Fitting a nanobody to Heliobacterium pyridoxamine 5'-phosphate oxidase

This site poses a problem of mixed chemistry. Aromatic and aliphatic side chains lie beside charged groups and exposed backbone, so a binder must cover greasy surface while accommodating polar atoms that would otherwise face water.

Target: MKEAIEFLNAHKTGCFATVENGKPRVRPWAFMLEDGGKFWFCTANNKDVYRQLKENPHMEFTSWEVFTIFRISGEVKFSQDIEMKKKILEENPGLKSLYGANDPVFEIFYLEHGNISFAGKTYEF

Starting nanobody: QVQLQESGGGLVQPGGSLRLSCAASGTDSSLDYMGWYRQAPGKERELVASILDPVGIKYAESVEGRFTISRDNVKNTLYLQMNSLKPEDTAMYYCRDLETGSWGQGTQVTVSS

Co-folded model of the target and the binder:
Amino acid sequence: MKEAIEFLNAHKTGCFATVENGKPRVRPWAFMLEDGGKFWFCTANNKDVYRQLKENPHMEFTSWEVFTIFRISGEVKFSQDIEMKKKILEENPGLKSLYGANDPVFEIFYLEHGNISFAGKTYEF
Amino acid sequence: QVQLQESGGGLVQPGGSLRLSCAASGTDSSLDYMGWYRQAPGKERELVASILDPVGIKYAESVEGRFTISRDNVKNTLYLQMNSLKPEDTAMYYCRDLETGSWGQGTQVTVSS
């Protein structure tokens, strides 16, 4: 699993899938960071992704390079942890031009349990 | 449909600055997937800068370090701050909603001594 996390940190951009009324929805998205076994992402509370995850917390994210594929899936939980919002912005500088840690629309969420698929292996966490 | 209206173009000397604005309106307007493009005479329209929230921001090599894309979600307005302008930056500038494919009408930028 260490190698899967290293791949994810090197390839943060990918596709993020959610569920809306039993149908798949997918769009370009980015992974933010891993900390203490939690895999963090962000959104804004005025986006379709936020509404969809609040109604159904199941997600999947995939990223890849050439023939190497990473997938992570599970049920998300939202957090109001201001220090984690600051850390996410610090580790993802491109977001600072889009959001501030105290922006009321800025939302962060994470996977604490789920499945990772990487390089022909599957990990449950 | 998203409706886009650019403004802020004009005539400026080399080394000068301009700030372009793109006001977005209409059903489900958002600034999540936005771009600035330009078209110089006799050339194809090219990407200048883009936002793909929360993926990131991208700039054309020719403008990186001189141009800054930004947004104001309250005013529903996209901006392009253009500094250290060169004659090669002369073009019609367009904003585009990358999700819907909608274009603004454009605003002319002319950099001339």

Numbering is sequential along each chain and follows no antibody scheme. All structures and outcomes here are computed, and none has been checked by experiment. Every change is in the binder, and each mutant is built from and compared with the current lead, initially the starting nanobody.

What does p.Val55Phe do in the CDR2 loop?

Prediction: The mutant comes out behind. Like valine, phenylalanine lies against target Thr13, Pro28 and Trp29. It also reaches Ala30, but binder Ile51 loses target Leu98, suggesting that the ring displaces the loop.

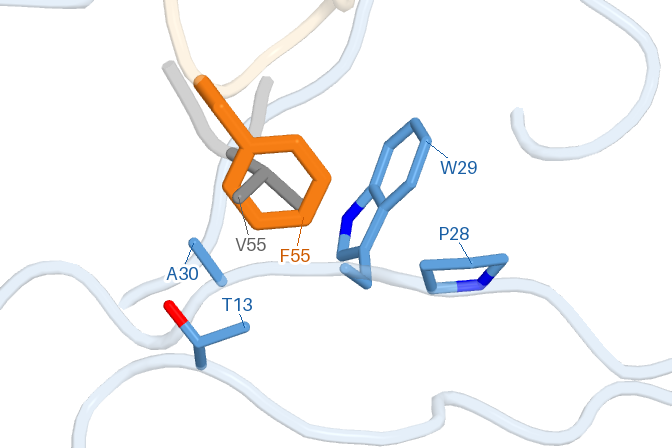
The p.Val55Phe change beside target Thr13, Pro28, Trp29 and Ala30, with the old side chain gray, the new one orange and target residues blue. Dashes in these pictures mark polar contacts in a single prediction; the description keeps to bonds found in a majority of the models.

How does p.Asp53Thr fare, also in CDR2?

Prediction: Predicted affinity is much lower, and no reliable pose emerges. Aspartate forms a salt bridge with target Lys47, hydrogen-bonds to Tyr99 and touches Leu98. Neutral threonine cannot supply that charge pairing, a likely cause.

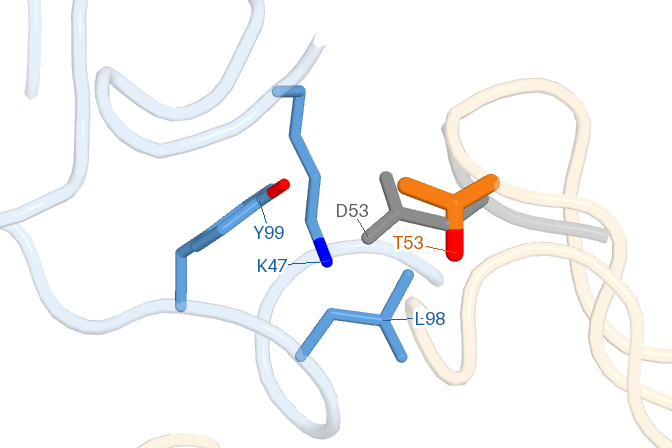
The p.Asp53Thr change with target Lys47, Leu98 and Tyr99.

What follows from p.Pro54Phe, one position along?

Prediction: It falls behind. Phenylalanine keeps proline's contact with target Trp29, extends toward Cys42, Leu95 and Phe106, and adds a backbone hydrogen bond with Ala30. However, binder Asp53 loses target Leu98, and binder Val55 loses target Thr13. Proline's rigidity may matter more than extra coverage.

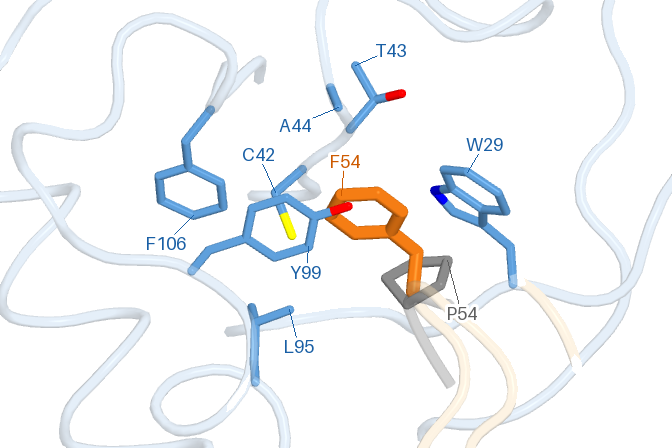
The p.Pro54Phe change among target residues including Trp29, Cys42, Leu95 and Phe106.

What happens with p.Asp53Leu?

Prediction: This mutant comes out far behind, with no dependable binding mode. Leucine resembles aspartate in shape but can neither pair with target Lys47 nor hydrogen-bond to Tyr99, so shape alone seems insufficient.

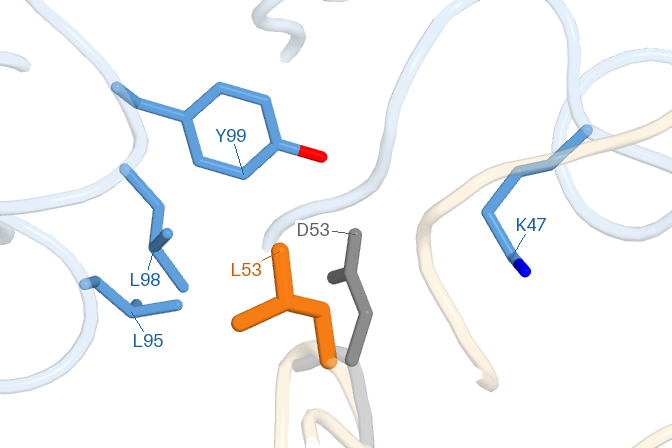
The p.Asp53Leu change with target Lys47, Leu95, Leu98 and Tyr99.

What is the effect of p.Asp32Glu in CDR1?

Prediction: Predicted affinity is higher, and the current lead now includes Glu32. Aspartate's salt bridge to target Lys47 gives way to simple contact. In the binder's framework, Arg71 gains a backbone hydrogen bond with target Ser97, while Asn73 bonds to target Asp103 and the Leu98 backbone. The longer side chain may let the framework settle closer.

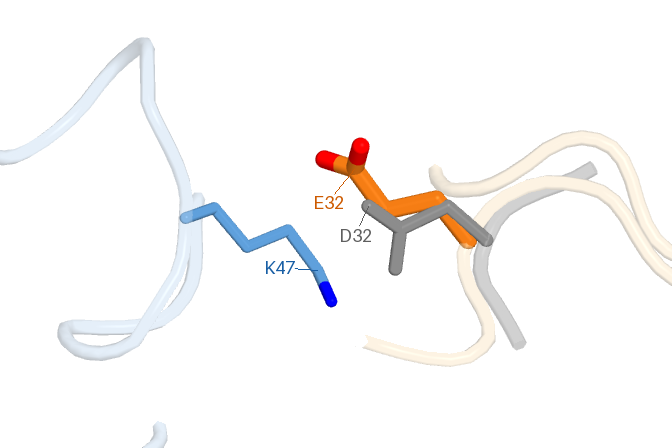
The p.Asp32Glu change beside target Lys47.

Where does p.Pro54Asp leave the design?

Prediction: Far behind the current lead. Aspartate still meets target Trp29 and adds a backbone bond with Ala30, but binder Asp53 loses close contact with target Leu98 and Tyr99, and binder Arg71 loses its Ser97 bond. Removing proline again seems to unsettle the loop, and a charge in these greasy surroundings probably adds to the cost.

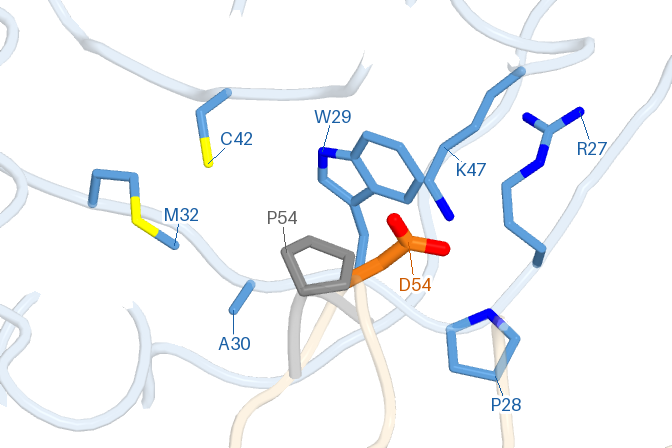
The p.Pro54Asp change near target Trp29, Ala30, Met32 and Lys47.

How do p.Val55Ile, p.Gly56Gln and p.Lys58Thr fare together in CDR2?

Prediction: They come out about level, and none is kept. Isoleucine covers the same target Thr13, Pro28 and Trp29 as valine, while positions 56 and 58 have no steady target contact before or after. The tie could conceal opposing effects.

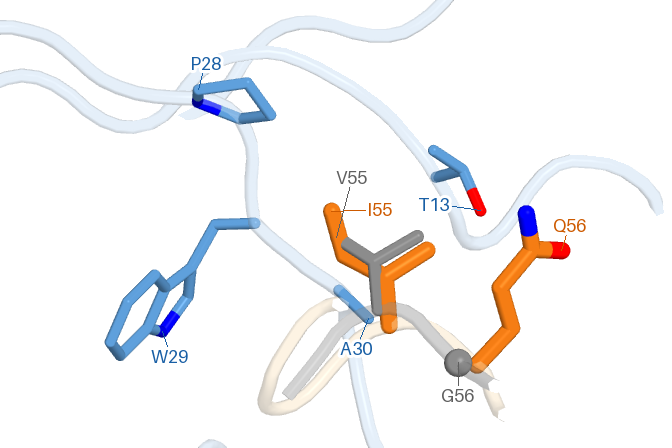
The p.Val55Ile and p.Gly56Gln changes with target Thr13, Pro28, Trp29 and Ala30.

What does p.Asp53Glu do?

Prediction: Predicted affinity is lower. Glutamate retains the Lys47 salt bridge, Tyr99 hydrogen bond and Leu98 contact on the target, and binder Ile57 gains target Gly94. These contacts do not explain the loss, though the longer acid may fit less comfortably.

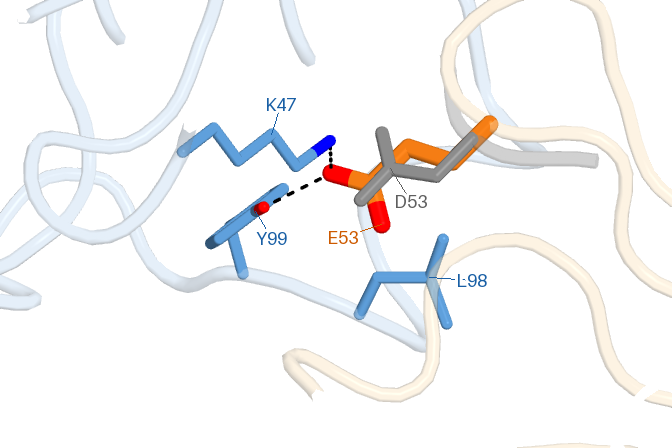
The p.Asp53Glu change with target Lys47, Leu98 and Tyr99.

What about p.Gly56Gln alone?

Prediction: It comes out ahead and is carried forward. Neither glycine nor glutamine steadily touches the target, so contacts offer no explanation. Replacing glycine may restrict the loop's motion.

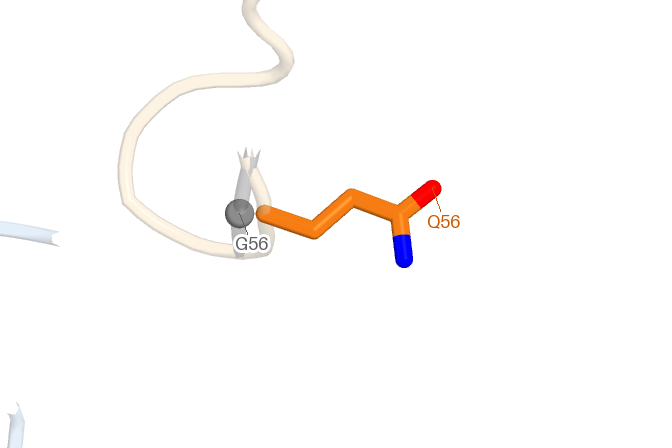
The p.Gly56Gln change, with no target residue near enough to draw.

How does p.Leu52Ile compare, in the same loop?

Prediction: Predicted affinity is essentially unchanged, and leucine stays. Both isomers merely graze target Pro28, so their branching probably matters little.

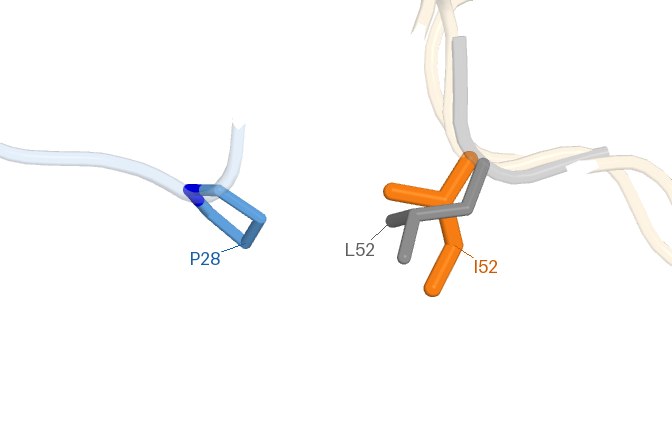
The p.Leu52Ile change near target Pro28.

What comes of p.Asp53Trp?

Prediction: The mutant lands far behind. Tryptophan touches target Trp29, Cys42, Thr43, Leu98 and Tyr99, but the salt bridge and hydrogen bond are gone. Binder Ser70 and Arg71 also release target Ser97, and Arg71 loses its Tyr99 bond. Greasy bulk apparently cannot replace the polar anchor.

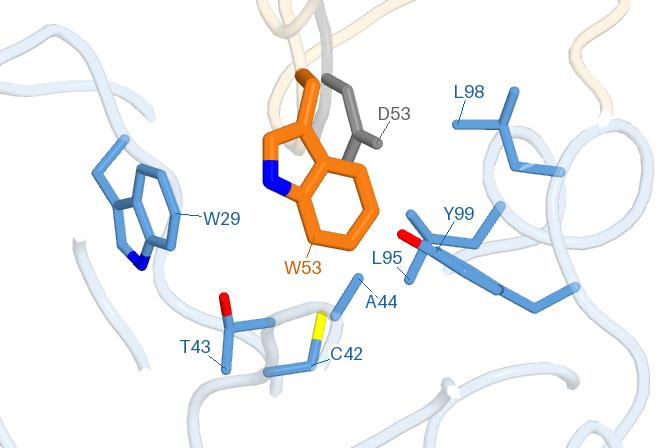
The p.Asp53Trp change among target residues including Trp29, Cys42, Leu98 and Tyr99.

What if CDR2 takes p.Ile51Tyr, p.Asp53Gly and p.Ile57Ala at once?

Prediction: Predicted affinity is far lower, and the binder cannot be placed reliably. Both isoleucines that meet target Leu98 are replaced, along with the acid that pairs with Lys47. Earlier results make losing Asp53 a plausible cause, but the effects cannot be separated.

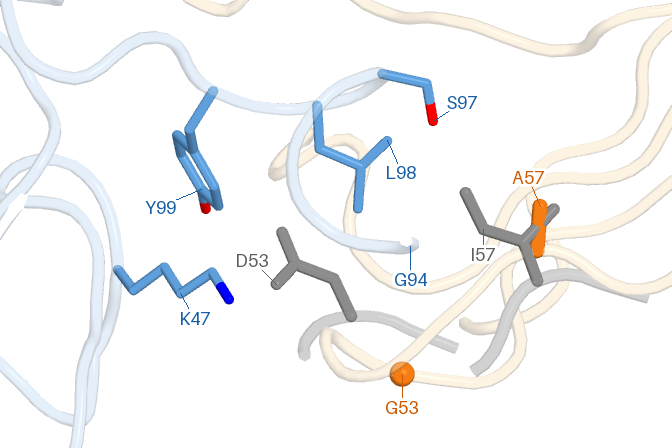
The p.Asp53Gly and p.Ile57Ala changes, overlaid on the earlier design's pose near target Lys47, Gly94, Leu98 and Tyr99.

How does p.Ile57Pro turn out?

Prediction: It moves ahead and becomes the current lead. Where isoleucine meets target Leu98, proline rests against Gly94. Binder Gln56 now touches target Asn92 and hydrogen-bonds to the Gly94 backbone, and binder Asp53 sits closer against target Lys47, although binder Val55 loses target Pro28. Proline may hold the loop in a shape suited to this helix.

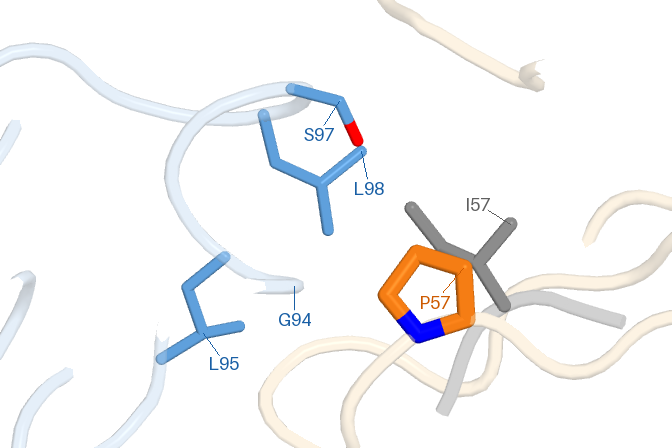
The p.Ile57Pro change beside target Gly94, Leu95, Ser97 and Leu98.

What does p.Tyr33Pro do in CDR1?

Prediction: Predicted affinity is lower. Tyrosine only brushes target Arg27 and Pro28, and proline makes no lasting contact. Binder Leu52 gains target Pro28, but the Glu32, Arg71 and Asn73 contacts with target Lys47, Leu98 and Asp103, respectively, disappear. Tyrosine may support the binder's shape, or proline may distort it.

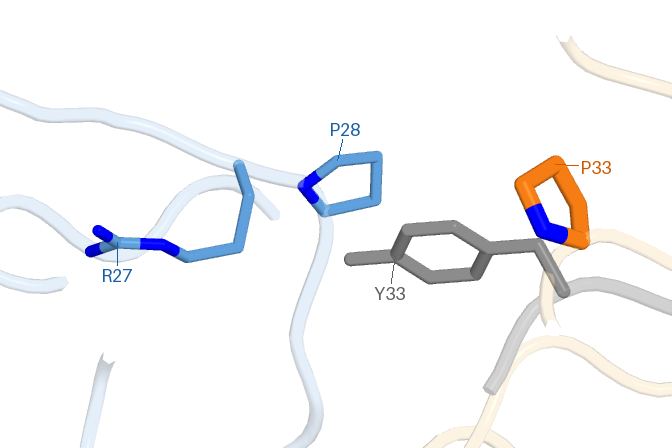
The p.Tyr33Pro change near target Arg27 and Pro28.

What results from combining p.Ser30Tyr in CDR1 with p.Asp53Val and p.Pro57Arg?

Prediction: The combination trails by a wide margin, without a trustworthy pose. It replaces a serine skimming target Asn46 and Lys47, the acid paired with Lys47, and the proline against Gly94. Losing the acid is again a suspect, though no change is isolated.

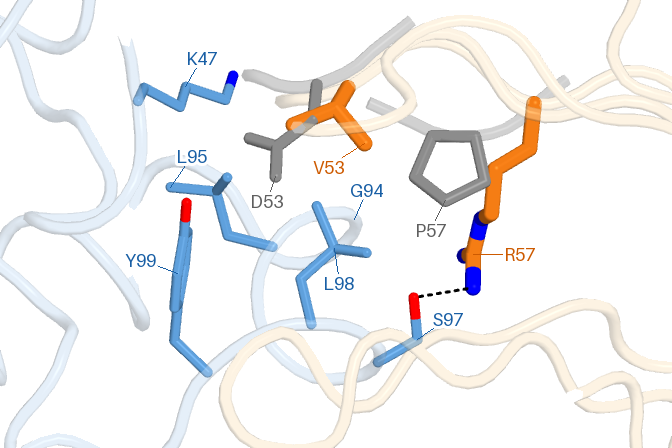
The p.Asp53Val and p.Pro57Arg changes with target Lys47, Gly94, Leu98 and Tyr99.

How does p.Gln56Leu fare?

Prediction: It comes out behind. Glutamine now lies against target Asn92, Gly94 and Leu95 and bonds to the Gly94 backbone, whereas leucine only touches Gly94. Its hydrocarbon side chain cannot donate a hydrogen bond, which probably accounts for some of the loss.

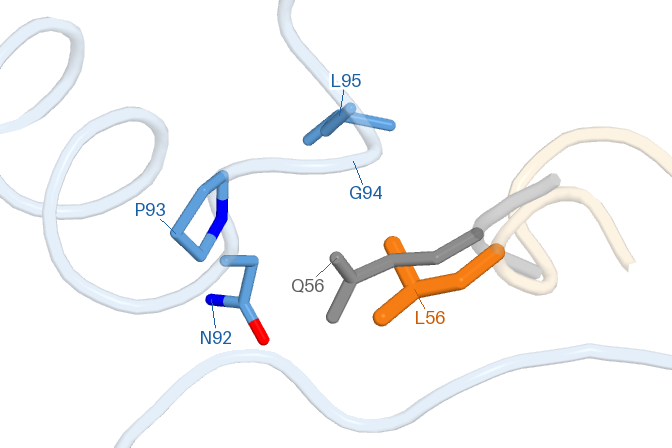
The p.Gln56Leu change beside target Asn92, Pro93, Gly94 and Leu95.

What do p.Ser30Ala, p.Ile51Val and p.Val55Ile do together?

Prediction: Predicted affinity is higher, and all are kept. Ala30 grazes target Asn46 but no longer Lys47, Val51 retains target Leu98, and Ile55 adds target Pro28 to Thr13 and Trp29. Target Leu98 gains binder Pro57 and loses binder Asp53. The hydrophobic fit may be better, but no single change can be credited.

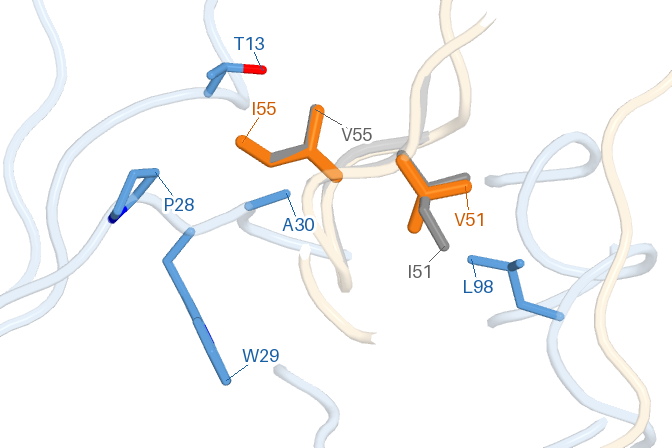
The p.Val55Ile and p.Ile51Val changes with target Thr13, Pro28, Trp29, Ala30 and Leu98.

This mutant is the best overall, far ahead of the start in the prediction and with a confidently modelled interface. It carries p.Ser30Ala, p.Asp32Glu, p.Ile51Val, p.Val55Ile, p.Gly56Gln and p.Ile57Pro.

Final nanobody: QVQLQESGGGLVQPGGSLRLSCAASGTDSALEYMGWYRQAPGKERELVASVLDPIQPKYAESVEGRFTISRDNVKNTLYLQMNSLKPEDTAMYYCRDLETGSWGQGTQVTVSS

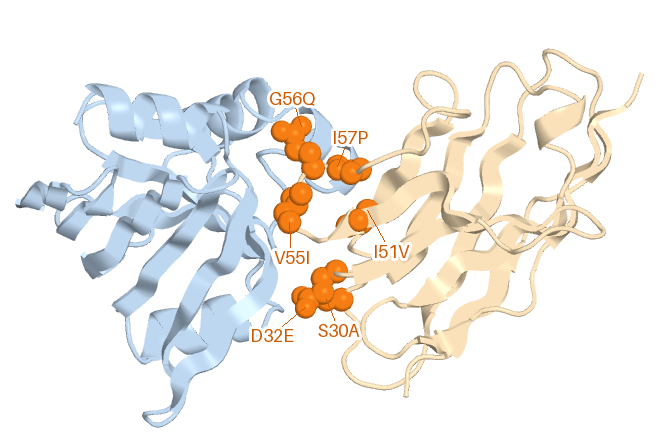
The final complex, with the target pale blue, the binder pale orange and side chains that differ from the start as orange spheres.

What, then, does this target want from a binder?

The predictions favor an interface centered on CDR2, with Asp53 pairing its short acid with target Lys47 and Tyr99. Around it they favor compact hydrophobic residues: Pro54 against target Trp29, valine or isoleucine at 55 against Thr13 and Trp29, and either of those at 51 against Leu98. Polar Gln56 and rigid Pro57 suit the helix at target Gly94. Glutamate is preferred to aspartate at binder position 32, and framework residues Ile69, Ser70, Arg71 and Asn73 extend the modelled interface along target Ser97, Leu98, Tyr99, Asp103 and Val105.

The predictions disfavor replacing Asp53, especially with a neutral residue, as well as phenylalanine at 54 or 55, aspartate at 54, leucine at 56 and proline at 33. Added contact appears to be of little use when it disturbs the interactions around it.